A tyrosine, one residue removed from a phenylalanine on a short β-strand, marks a site on the target, alanine racemase from Campylobacter hyointestinalis. The binder is an 81-residue minibinder. All structures and outcomes here are computed predictions about the interface, not measurements.

Target sequence: MNDENLLQVATKYGTPSYLFDLNSLENRLTAIKEILDNKYELCYAMKANPFLLNFMQNSVDVIEVCSPGELEICINLKINPTKIIYSGVVKTEQDIKRALDFKVGILTAESPNQLLLINRIANEYGIKVNVILRLSAWGQFGMRRSELVKAFQNADKYTNVNFVGLHYYAGTQRKKMDLIKDDLDKIFSLRSEISQFIKSENFLIEYAPGLGVSIFENDDFNDTLGNLKCLKKNT

Starting design: MKYRILRFEYLGFKAYFVHKVDDDDDDDDDDDEEELFEIHFIAINPDNGEAVEVVKVEIDFSSSDVDSEEDALKLARELLS

Modelled complex:
């Protein structure tokens, strides 16, 4: 888009302004889906840019919400709640109630205590809630493998929860294909170990390799471009 | 009157930042008495020129910890990080 057209748009609304190219966005999402071999659904973590959420919701399969504040944005924008995975390391009882009131599609359980809390509140609501369990990486948040396997073995005790998948977040940016392969081997090994306890026909695996985004005023595009281009080159 | 245009990529797609720059004009706009400093977030279709303002961020310098245009723009960049 040339400078004259940019100025016409920017001055109509006022400056300072950020302008986002919807055609470039759609082309990028299509290219990512092609790299993912159409076997995978694309999840948009809205913390990357909450300002594009209204346009992203129609171009992606799932929206990941990681905080109560992000959930409130989704509620105010009337985002289709069935597309939402509500993740986040801190979810209070009130936060969970808010998510259930909005009828979000999936909640992430990031600890055994969080799983118990979700089940109890779902019982109070008289509903079953779809939950994915987060596998811990790097000793960060999430369940240890043994905790996650134990939860699946005891799935019948969580009467108000449907175990519909796994979540794995690498923590930091994954730039090397060998590290991504190691992550995927770990995830699929875990899925195999729990396979006899899976009751869902459509078992979800959410994988977040930790791709980063940066903004700069000059020519500092390399961090953002490098991360996305490396994923295509390595996958 | 002059404008600064920055071109960058965000999540692998094209984005732009447009900012009015004071120059050799006599239009000295030191008026920080405006209640709101506004930053506009616009979605554009470059093929047909259609545009829509998606979000407008409004900052009241008199009632917030953010008390300058420069700090407001720094926060906007951080929100996009």
């Amino acid at each position: 888009m040339n400078d004259e057209n940019l100025l016409q748009v920017a001055t109509k609304y006022g400056t300072p302004s950020y302008l986002f190219d919807l055609n470039s966005l759609e082309n990028r999402l299509t290219a990512i889906k092609e790299i993912l071999d159409n076997k995978y659904e694309l999840c948009y973590a809205m913390k990357a840019n909450p300002f594009l959420l209204n346009f992203m919701q129609n171009s992606v399969d799932v929206i990941e919400v990681c905080s109560p504040g992000e959930l409130e944005i989704c509620i105010n924008l009337k985002i289709n709640p069935t597309k939402i995975i509500y993740s986040g390391v801190v979810k209070t009882e009130q936060d969970i109630k808010r998510a259930l009131d909005f009828k979000v599609g999936i909640l992430t359980a990031e600890s055994p205590n969080q799983l118990l809390l979700i089940n109890r509140i779902a019982n109070e609501y008289g509903i079953k809630v779809n939950v994915i369990l987060r596998l811990s990486a790097w000793g960060q948040f999430g369940m240890r493998r043994s905790e996650l396997v134990k939860a699946f073995q005891n799935a019948d005790k969580y009467t108000n929860v449907n175990f519909v998948g796994l979540h794995y977040y690498a923590g930091t940016q994954r730039k090397k294909m060998d590290l991504i392969k190691d992550d995927l081997d770990k995830i699929f090994s875990l899925r195999s170990e729990i396979s006899q306890f899976i009751k869902s026909e459509n078992f979800l695996i959410e994988y977040a390799p930790g791709l980063g985004v940066s903004i700069f005023e000059n020519d500092d595009f390399n961090d953002t471009l490098g991360n996305l281009k490396c994923l295509k080159k390595n996958t | 009157m002059k404008y600064r245009i920055l071109r960058f990529e965000y999540l692998g797609f094209k984005a732009y930042f447009v900012h009015k720059v004071d120059d050799d004009d006599d239009d000295d706009d030191d008026d920080d008495e405006e209640e709101l400093f506004e930053i506009h977030f616009i979605a554009i279709n470059p093929d047909n020129g259609e545009a829509v303002e998606v979000v407008k961020v409004e900052i009241d310098f008199s009632s917030s910890d953010v008390d300058s245009e420069e700090d407001a723009l720094k926060l906007a960049r951080e929100l996009l990080s």

Each variant is made from, and compared with, the baseline, the best design so far. Replacements always name binder residues.

The first variant combines H40N in strand 3, V54Q in strand 4 and L73A in the helix. The starting design has no reliable placement, so the old contacts are unknown. The predicted binding verdict is strongly favorable, and this becomes the baseline. Binder N40 hydrogen-bonds to the backbone of target G14 and P16, while its main chain pairs with P16 and Y18. Binder Q54 bonds to the backbone of target Y13, and A73 has no steady partner. Strand pairing probably anchors the binder, though no replacement is isolated.

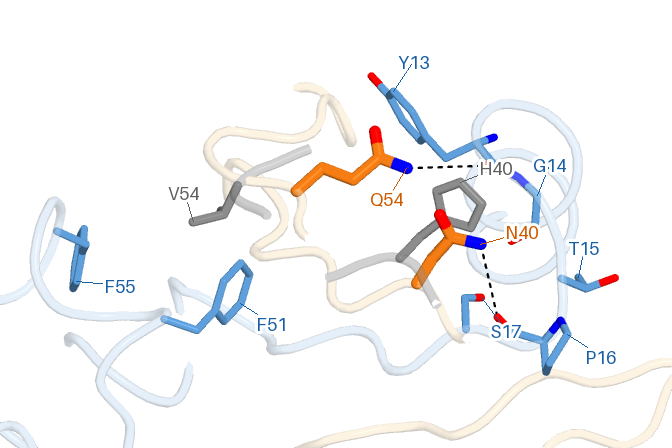
H40N and V54Q near target Y13, G14 and P16, with old side chains gray, new ones orange and target residues blue. The close-ups each come from a single predicted structure, whose polar contacts are dashed; a bond that most other predictions lack is treated as absent in the text.

Next come K20P in strand 2 and F41P and I44L in strand 3. K20 grazes target T15, F41 rests on target Y18, F20 and F51, and I44 pairs with the target backbone at F20 and L22. The model suggests lower affinity, and the baseline stands. P41 keeps only target F51, and L44 loses the L22 pairing. Proline lacks an amide hydrogen and likely distorts these strands.

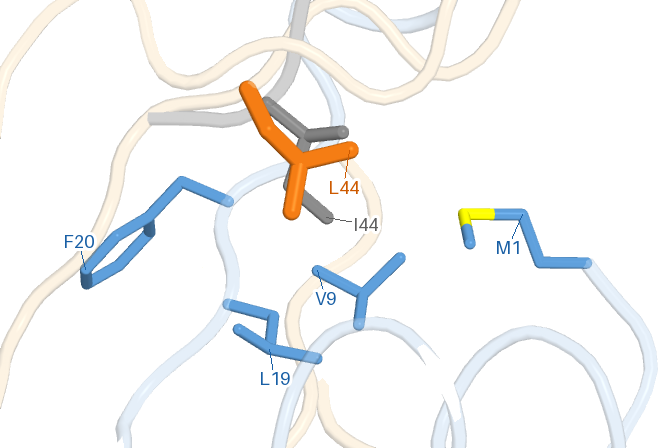
I44L beside target M1, V9, L19 and F20.

In strand 2, F13I replaces a ring lying against target L25 and R28, and A15V enlarges a side chain touching target F20. The predicted effect is favorable, and both are carried forward. I13 meets target L25 and T224, while V15 spans target Y18 and F20. Both are β-branched and may steady the strand, although their contributions cannot be separated.

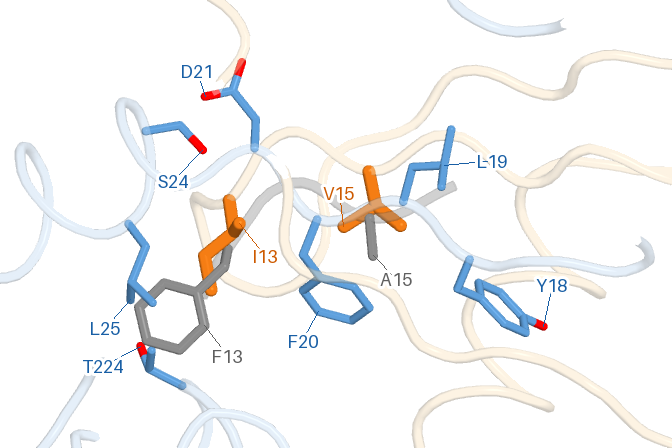
F13I and A15V with target Y18, F20, L25 and T224.

I44L is then paired with G49L in strand 4. The isoleucine contacts target M1 and L19, and the glycine scarcely reaches target V9. Modelled engagement is comparable to the baseline, which is retained. Both leucines touch target M1 and V9, but binder contacts with target D223 and L52 disappear, possibly offsetting the gain.

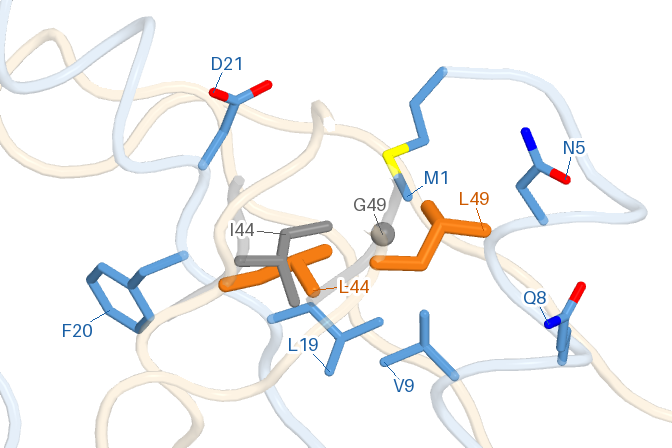
I44L and G49L with target M1, N5, V9 and L19.

V15A and F41L shrink two side chains that share target Y18 and F20, with F41 also touching target F51. This variant is expected to bind much as before and is not adopted. A15 keeps target F20 and L41 keeps Y18 and F51, while the binder helix adds contact with Y18. The rings all stay covered, which may explain the tolerance.

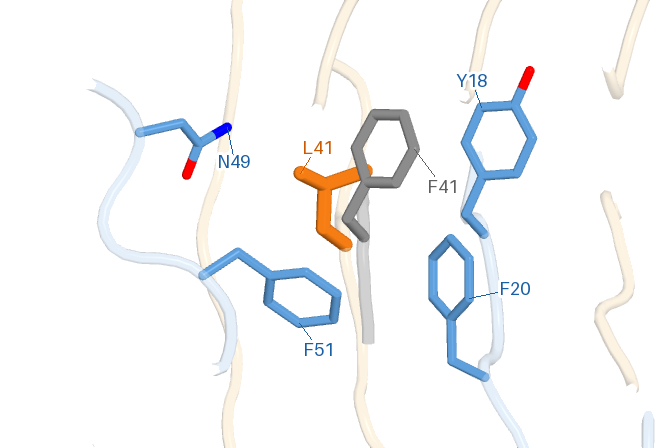
F41L among target Y18, F20, N49 and F51.

I39V, N40Q and F41L alter the stretch of strand 3 running along target Y18, where N40 bonds to the backbone of target G14 and P16. The computed verdict is neutral, and the baseline stays. V39 and L41 still touch target Y18, and the Q40 side chain shifts its bonds to the backbone of target Y13 and G14. Main-chain pairing survives, so either amide appears to serve.

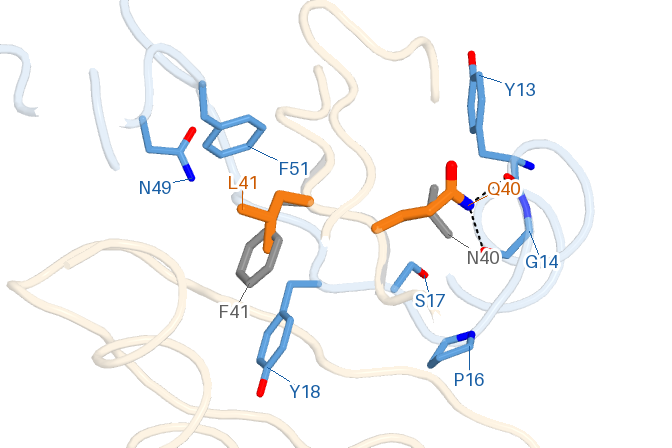
N40Q and F41L with target Y13, G14, P16, Y18 and F51.

A43L alone enlarges a strand 3 residue that touches target L22 and F51. The model suggests higher affinity, and the replacement joins the baseline. Leucine keeps both contacts and adds target F20, L25, L52 and F55. It probably fills a hydrophobic pocket that the methyl group of alanine leaves largely empty.

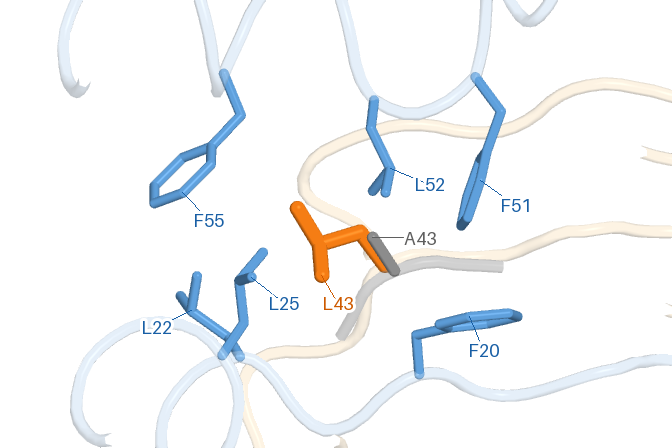
A43L among target F20, L22, L25, F51, L52 and F55.

Y3K, in strand 1, replaces a tyrosine lying on target L7 and T15. The prediction is strongly unfavorable, and the tyrosine stays. Lysine reaches the same residues, but binder H19 and S63 lose target P16, and the A72 backbone loses its bond to target Y18. A flexible, charged chain is likely a poor substitute for a ring on this uncharged patch.

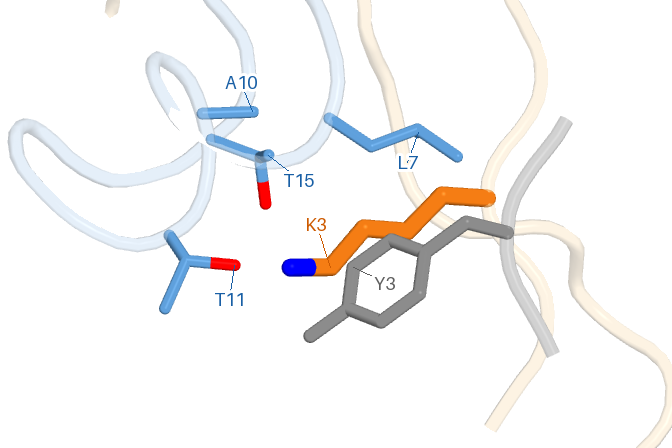
Y3K beside target L7, A10, T11 and T15.

F17M in strand 2 comes with I39F in strand 3 and L75I in the helix. F17 covers target P16, S17 and Y18, I39 touches P16 and Y18, and L75 grazes Y18. Predicted engagement is reduced, and the baseline holds. M17 retains only target Y18, F39 adds no partner, and I75 has no steady contact. Thinner coverage of the target strand may be responsible, as may a lost bond from binder N40 to target P16.

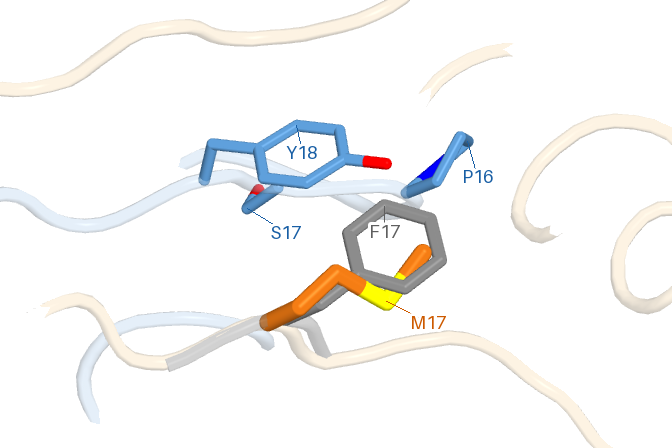
F17M beside target P16, S17 and Y18.

F8L in strand 1 removes a ring from target Y18, while L80Y replaces a helix leucine touching target F20 and N49. This variant is expected to bind less readily and is set aside. L8 only brushes target Y18, and Y80 lies instead on target P50 and F51. Either change could loosen packing around the target's strand aromatics.

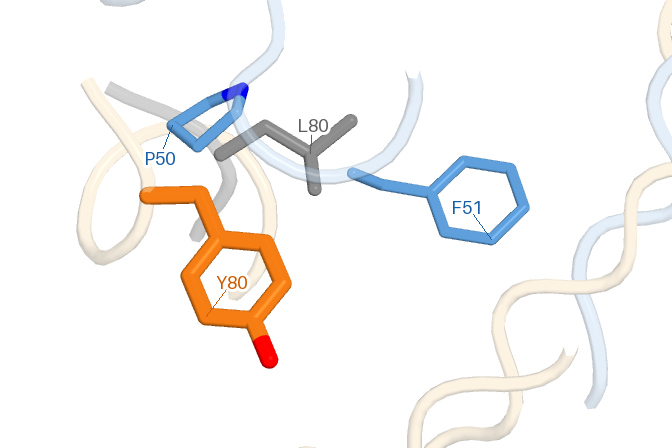
L80Y with target P50 and F51, the old binder superimposed on the new pose.

N45P in strand 3, E50G in strand 4 and L80M follow. N45 touches target L22, E50 forms a salt bridge with target K12 and a hydrogen bond with Y13, and L80 contacts target F20 and N49. The computed verdict is unfavorable, and none is kept. P45 hardly reaches target L22, G50 has no steady contact, and M80 meets target F20 and F51. The lost polar bonds are a plausible cause, although proline and glycine may also weaken the sheet.

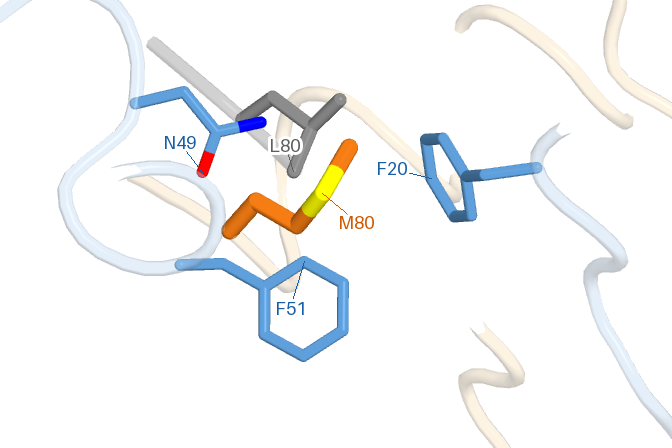
L80M near target F20, N49 and F51.

L43F places a ring where leucine contacts target F20, L22, L25, F51, L52 and F55. The model suggests much lower affinity, so leucine remains. Despite its size, phenylalanine loses target L25 and F55, and neighboring binder I44 and N45 lose target L19 and L22, respectively. The pocket apparently suits a branched chain better than a rigid ring.

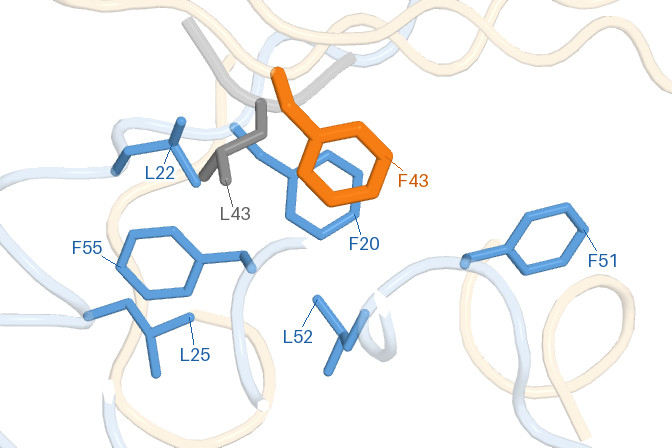
L43F among target F20, L22, L25, F51, L52 and F55.

L43Y replaces the same pocket leucine, and F41M replaces the ring on target Y18, F20 and F51. The predicted effect is strongly unfavorable, and the baseline is unchanged. Y43 misses target L25 and F55, as phenylalanine does, and M41 keeps only target F20. This fits a pocket ill-suited to aromatics, though the methionine may contribute.

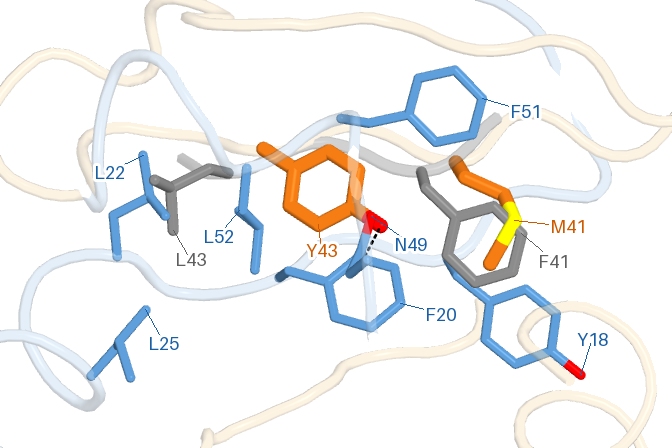
L43Y and F41M with target Y18, F20, L22, F51 and L52.

E53G removes a strand 4 side chain resting on target N54. Modelled engagement is comparable to the baseline, which keeps its glutamate. Glycine just grazes target F51 and no other contacts change, suggesting that this side chain contributes little.

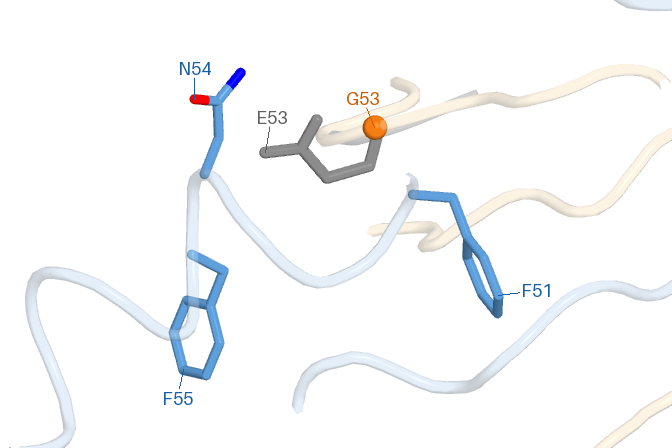
E53G near target F51, N54 and F55.

I13S in strand 2 is combined with G49L in strand 4. The isoleucine lies on target L25, and the glycine skims target V9 and Y13. This variant is expected to bind more readily and becomes the baseline. S13 only lightly touches target S24, L25 and R28, while L49 settles against helical target residues N5, Q8 and V9. That packing may help, but G49L is neutral alongside I44L on an earlier baseline, so it cannot take sole credit.

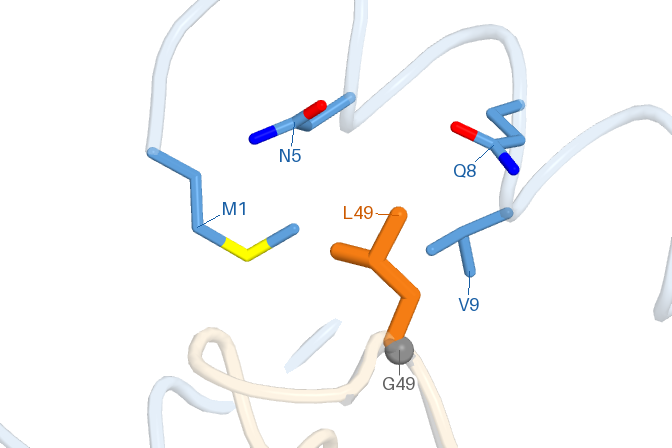
G49L beside target M1, N5, Q8 and V9.

This baseline is the best design overall and is predicted to bind far better than the start. It carries F13S, A15V, H40N, A43L, G49L, V54Q and L73A.

Final design: MKYRILRFEYLGSKVYFVHKVDDDDDDDDDDDEEELFEINFILINPDNLEAVEQVKVEIDFSSSDVDSEEDAAKLARELLS

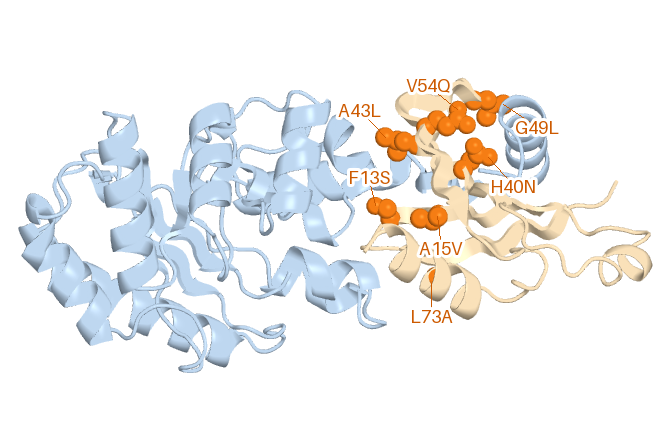
The final complex, with the target pale blue, the binder pale orange and side chains that differ from the start as orange spheres.

The predictions favor a binder that pairs with both edges of the target strand from S17 to D21, using the backbone of binder positions 14, 16 and 18 on one side and 40, 42 and 44 on the other. An amide side chain at 40 adds bonds to the adjoining target loop. Hydrophobic binder residues at 8, 15, 17, 39 and 41 cover target Y18, with 15 and 41 also reaching F20, and leucine is tolerated at 41. The clearest individual preferences are leucine at 43, in the pocket by target L22 and F51, and tyrosine over lysine at 3. Combined replacements give weaker support to glutamate at 50, opposite target K12, and to leucine at 49 together with serine at 13. The predictions argue against aromatic rings at 43, lysine at 3 and, less directly, proline in the pairing strands or loss of the rings at 8 and 17.